# Side-chain swaps in a nanobody against a Kosakonia DUF3085 protein

The starting design is a nanobody (VHH) modelled against the strands and adjoining loops of its target, a DUF3085 domain-containing protein from Kosakonia. All structures and changes in binding described here are predictions, not measurements.

Target sequence, possibly one domain of the protein: MFGKKTFTAVCVKRLNEDEVLTLGVGDDAHDPQHFFIIGRFDEDDLAIDECIGFQSDDTAYELAAAIEAVTLSVDTLTIRLNEAAAHQAGYREYCAKISAVQNSGELKTALLELFAGSKVRLQL

Starting binder: EVQLVESGGGLVQPGGSLRLSCAASGFRVYPNVISWVRQAPGKGLEWIGRINVFGDTDYNPSLKSLVTISRDNSKNTLYLQMNSLRAEDTATYYCATSKSGSTDPSDFDYWGQGTTVTVSS

Residues are numbered sequentially along each chain, not by an antibody scheme. In CDR1 of the binder, Tyr30 lies against target Leu15 and Thr22, Pro31 meets target Ile37 and Glu62, and Arg28 forms a salt bridge with target Glu43. In CDR2, Phe54 sits among target Gly24, Val25, Ala29, Pro32 and Ile37, while Asp56 pairs with target Lys13. The binder's framework reaches target Glu17 and Asp18, and its CDR3 rests on target Ala60 and Tyr61. Each mutant is made from the best design so far, called the baseline, and compared with it.

(1) F54T, in CDR2, is predicted to weaken binding. Phe54 covers a largely nonpolar patch and makes a backbone hydrogen bond to target Lys13, whereas the threonine mutant cannot be placed reliably on the target. A small polar side chain probably cannot replace the ring's broad contact.

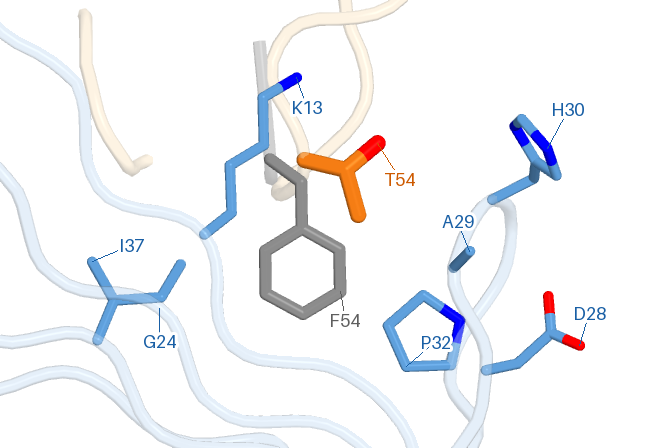
F54T, with the old side chain in gray, the new one in orange and target residues, including Lys13, Ala29, Pro32 and Ile37, in blue. Dashes in these pictures mark polar contacts in a single prediction; only those that persist from model to model count as bonds in the text.

(2) P31A, in CDR1, is predicted to strengthen binding, and this mutant becomes the baseline. Proline lies against target Ile37 and Glu62; alanine instead rests on target Gln55 and hydrogen-bonds to it through the backbone. Binder Tyr30 trades target Leu15 for Val20 and Ile37, binder Arg28 reaches target Glu62, and binder Asn32 lets go of target Tyr61 and Glu62. Removing the proline ring frees a backbone NH and may let the loop settle differently.

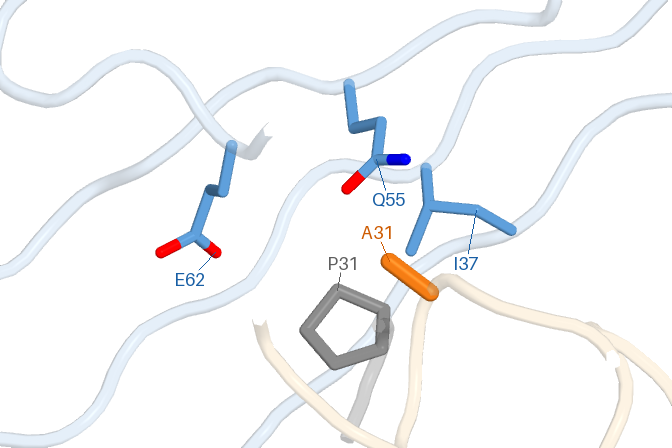
P31A, with target Ile37, Gln55 and Glu62.

(3) S100K, in CDR3, leaves predicted binding about the same, and the baseline stands. Serine has no consistent contact with the target, and lysine only grazes target Asp31. The added positive charge seems too peripheral to form a useful salt bridge.

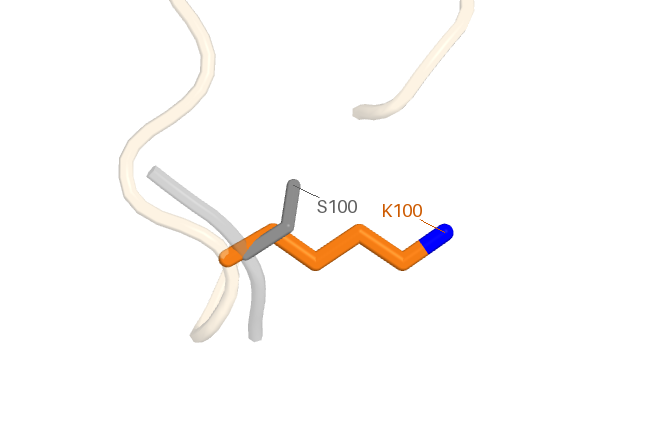
S100K, with no target residue near enough to be drawn.

(4) D56L, in CDR2, comes out ahead in the prediction and joins P31A in the baseline. Aspartate's salt bridge with target Lys13 gives way to leucine packing against target His30, while binder Val53 loses touch with target Pro32. Salt bridges often yield little once the cost of shedding water is paid, so nonpolar contact may be worth more here.

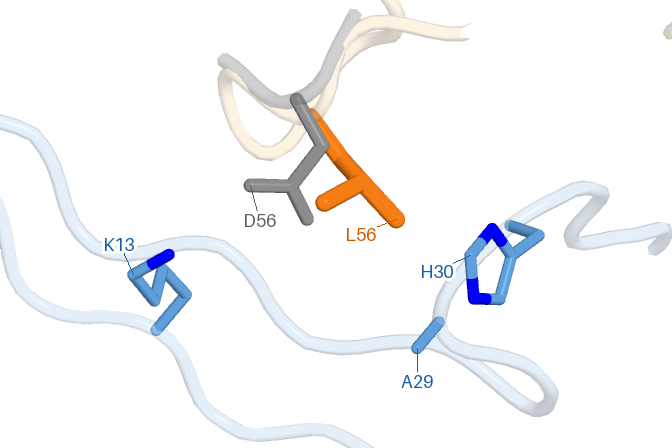
D56L, with target Lys13, Ala29 and His30.

(5) The Y30T mutant, altered in CDR1, is predicted to bind much more weakly. In the baseline, Tyr30 spans Val20, Thr22, Ile37 and Gly39 on the target's strands and hydrogen-bonds to target Glu62. Threonine only brushes Ile37 and appears too short to cover this surface. A new contact between binder Phe27 and target Tyr61 does not make up the difference.

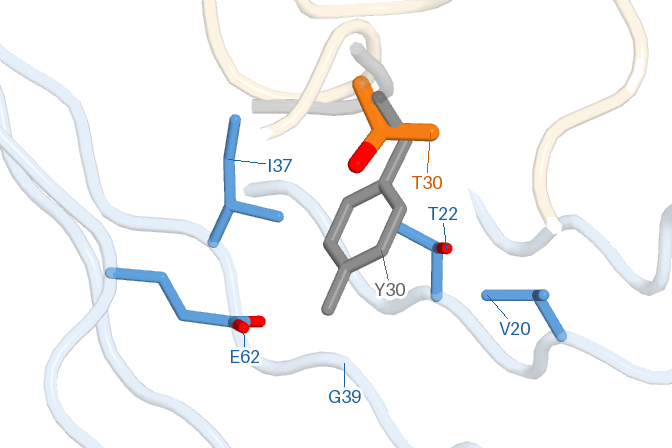
Y30T, with target Val20, Thr22, Ile37, Gly39 and Glu62.

(6) F54Y, in CDR2, gives a poorer predicted binder. Tyrosine keeps the ring's contacts with target Cys11, Lys13, Gly24, Ala29 and Pro32 and adds hydrogen bonds to the backbone of target Gly26 and Asp28. However, packing against target Val25, Gly26 and Ile37 disappears, binder Asn52 loses its hydrogen bond to target Ala29, and binder Leu56 leaves target His30. Accommodating the hydroxyl may displace both the ring and its neighbors.

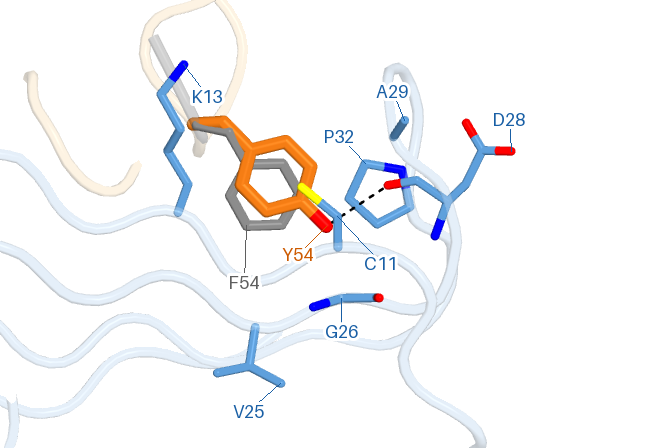
F54Y, with target residues including Cys11, Lys13, Gly26 and Asp28.

(7) Y30F, in CDR1, is expected to hurt binding. Phenylalanine covers the same target strand residues as tyrosine and touches target Glu62, but cannot hydrogen-bond to it. The salt bridge that binder Arg28 makes with Glu62 in the baseline also goes. The hydroxyl therefore seems to help organize the polar contacts around this carboxylate.

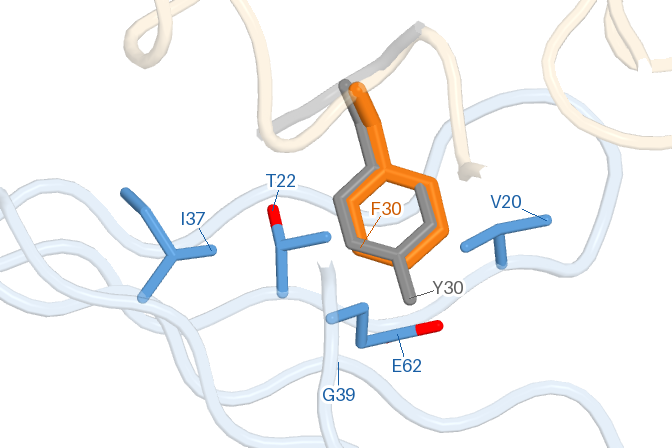
Y30F, with target Val20, Thr22, Ile37, Gly39 and Glu62.

(8) F54E, in CDR2, comes out far behind in the prediction. No dependable bound arrangement emerges, so the glutamate's contacts are unknown. The likely difficulty is that a carboxylate is costly to bury where phenylalanine lies against nonpolar target residues such as Val25, Pro32 and Ile37, even with target Lys13 nearby.

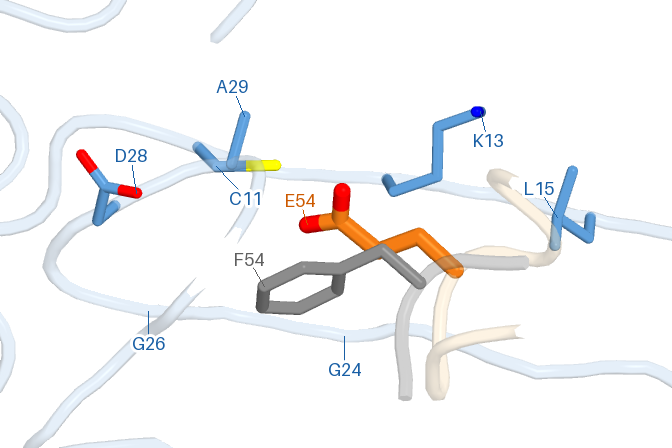
F54E laid onto the baseline's pose, with target residues including Cys11, Lys13, Gly24 and Asp28.

(9) R28P, in CDR1, is predicted to weaken binding. Proline still lies against target Glu62, but has no charge with which to replace arginine's salt bridge. That loss is the simplest explanation, although proline may also constrain the loop.

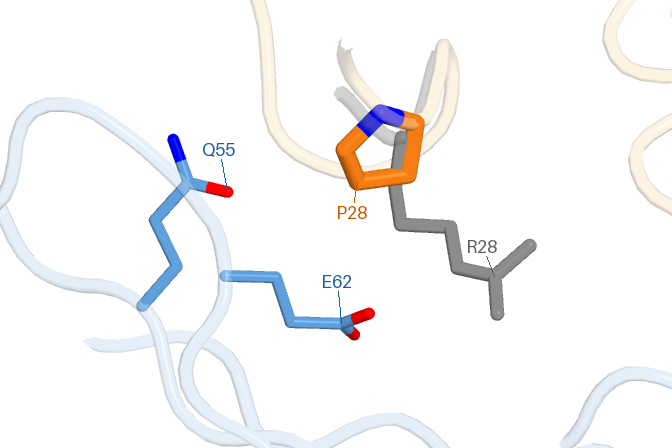
R28P, with target Gln55 and Glu62.

(10) N32H, in CDR1, comes out about level in the prediction and is not kept. Asparagine hydrogen-bonds to target Gln55, whereas histidine only skims Gln55 and Ala60. Binder Arg28 also loses its salt bridge, and binder Phe54 its contact with target Ile37. The contacts do not explain why these losses cost so little.

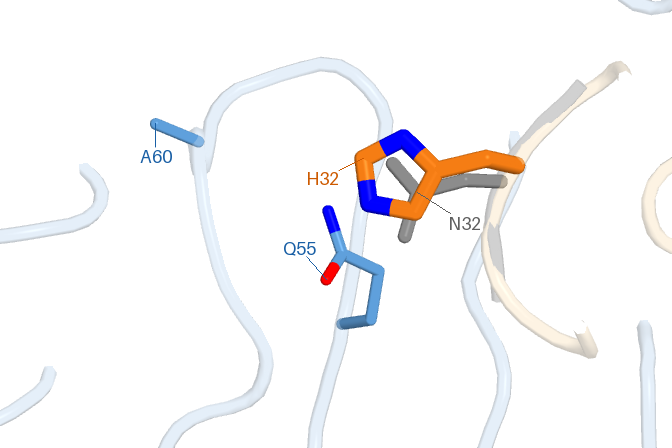
N32H, with target Gln55 and Ala60.

(11) A31V, in CDR1, gives a much poorer predicted binder. Valine preserves alanine's packing and backbone hydrogen bond with target Gln55, but binder Arg28 parts from target Glu62 entirely and binder Tyr30 loses target Ile37. The branched side chain probably needs more room than is available and shifts the surrounding loop.

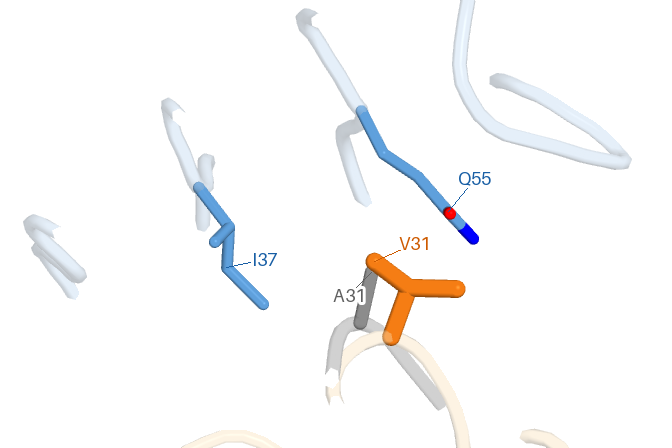
A31V, with target Ile37 and Gln55.

(12) The L56S mutant, altered in CDR2, is predicted to bind more weakly. Leucine's packing against target His30 is replaced by a glancing contact with target Ala29. This suggests that leucine contributes through its own nonpolar surface, beyond simply removing the original negative charge.

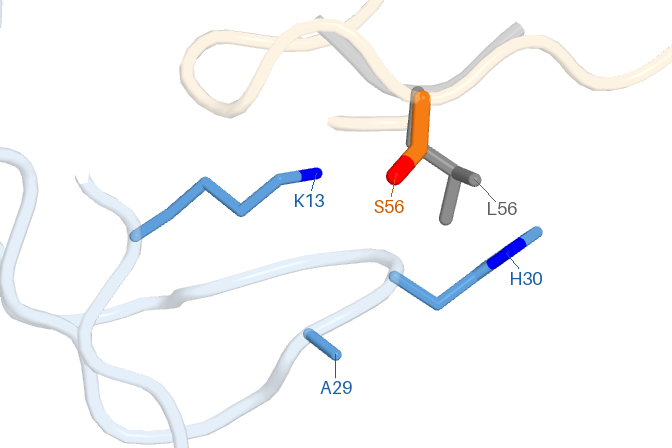
L56S, with target Lys13, Ala29 and His30.

(13) F54P, in CDR2, is expected to hurt binding severely. The mutant's position on the target is uncertain, so no new contacts can be assigned. Proline lacks the aromatic ring that lies among target Cys11, Gly24, Pro32 and their neighbors, and it may distort the CDR2 backbone as well.

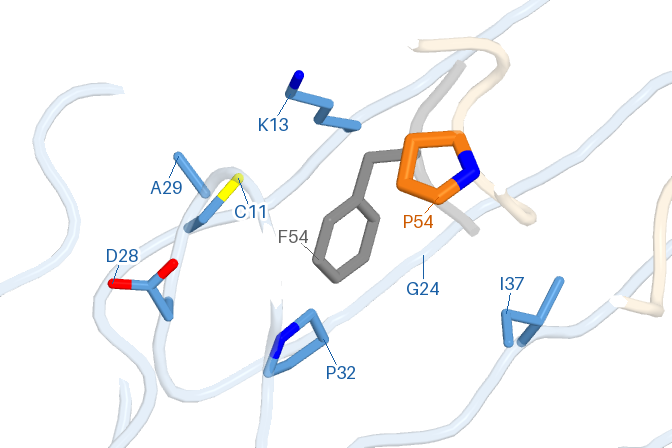
F54P, with target residues including Cys11, Gly24, Pro32 and Ile37.

(14) A31Q, in CDR1, is predicted to weaken binding greatly. Glutamine retains alanine's contacts with target Gln55 and adds packing and a hydrogen bond to target Glu62. Binder Tyr30, however, loses its own hydrogen bond to Glu62 and its contacts with target Ile37 and Gly39. As with valine, extra bulk here seems to come at the neighboring tyrosine's expense.

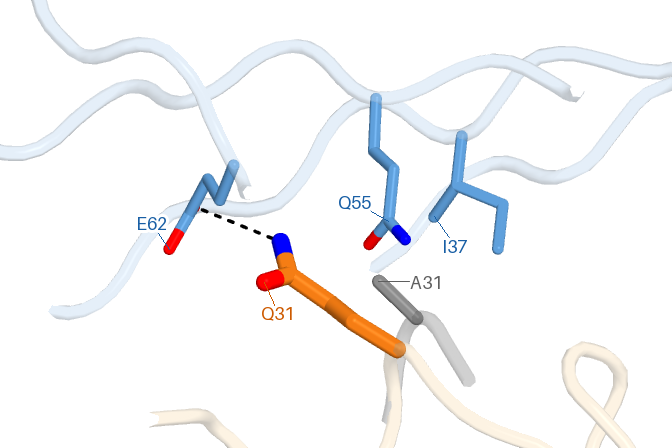
A31Q, with target Ile37, Gln55 and Glu62.

(15) N32E, in CDR1, makes little difference to predicted binding, so asparagine stays. Its hydrogen bond to target Gln55 gives way to faint contact with target Gln55 and Ala60, and binder Arg28 again loses its salt bridge. Position 32 appears tolerant, and the salt bridge alone may not account for the R28P result.

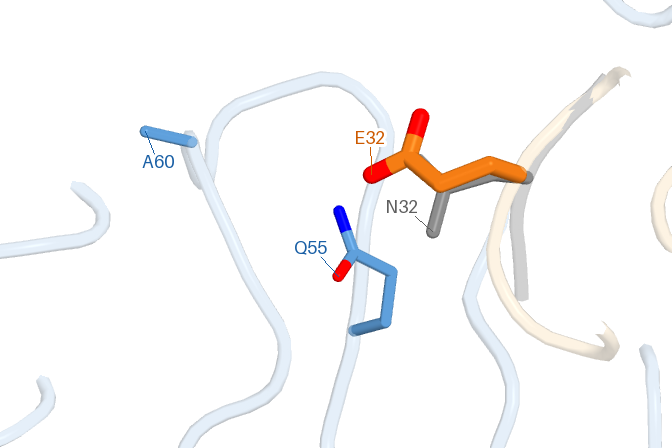
N32E, with target Gln55 and Ala60.

(16) The V53I mutant, altered in CDR2, is predicted to bind more tightly and becomes the baseline. Valine touches target Phe35 and Ile37, while isoleucine touches only Phe35. Binder Tyr30 and Phe54 also lose target Ile37, and Phe54 loses target Gly26. The larger side chain may fit Phe35 better, but the contacts do not explain the gain.

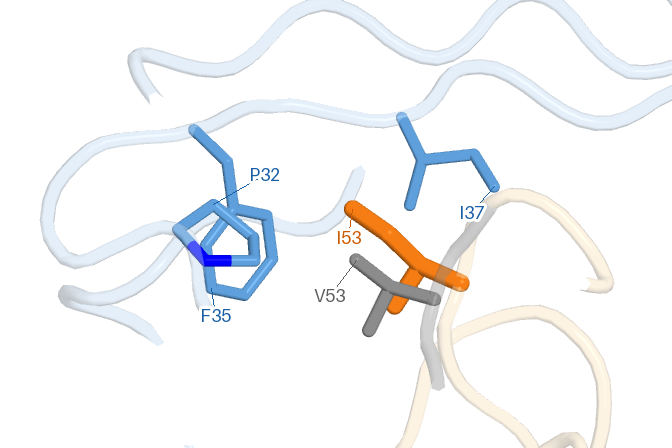
V53I, with target Pro32, Phe35 and Ile37.

The best design overall is P31A+V53I+D56L. It is a far better predicted binder than the starting design, and its interface is modelled with confidence.

Final binder: EVQLVESGGGLVQPGGSLRLSCAASGFRVYANVISWVRQAPGKGLEWIGRINIFGLTDYNPSLKSLVTISRDNSKNTLYLQMNSLRAEDTATYYCATSKSGSTDPSDFDYWGQGTTVTVSS

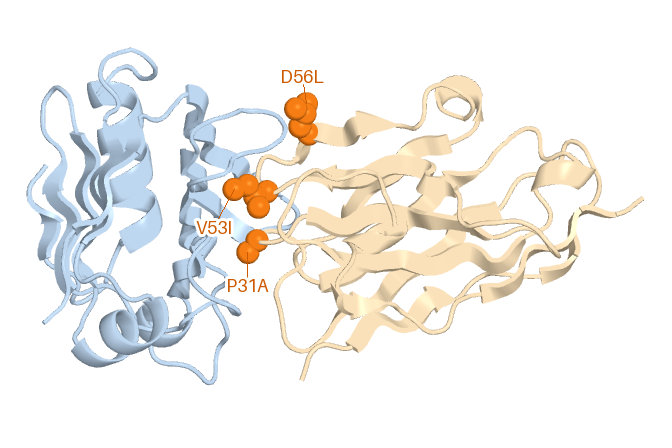
The final complex, with the target in pale blue, the binder in pale orange and the side chains of P31A+V53I+D56L as orange spheres.

Against this target, the predictions favor an interface carried by two aromatic residues of the binder. Position 30 does best as tyrosine, with its ring on target Val20, Thr22 and Gly39 and a hydrogen bond to target Glu62. Position 54 does best as phenylalanine, on the patch around target Cys11, Gly24, Ala29 and Pro32. Around these, the predictions favor a small alanine at binder position 31 beside target Gln55, isoleucine at 53 against target Phe35, leucine at 56 against target His30, and arginine over proline at 28 near target Glu62. The swaps tried at binder positions 32 and 100 matter little.

The predictions disfavor removing either aromatic ring, placing proline or a bulkier side chain at 31, and putting polarity, charge or proline at 54. They also disfavor new hydrogen bonds that come at the cost of neighboring contacts, as in F54Y and A31Q.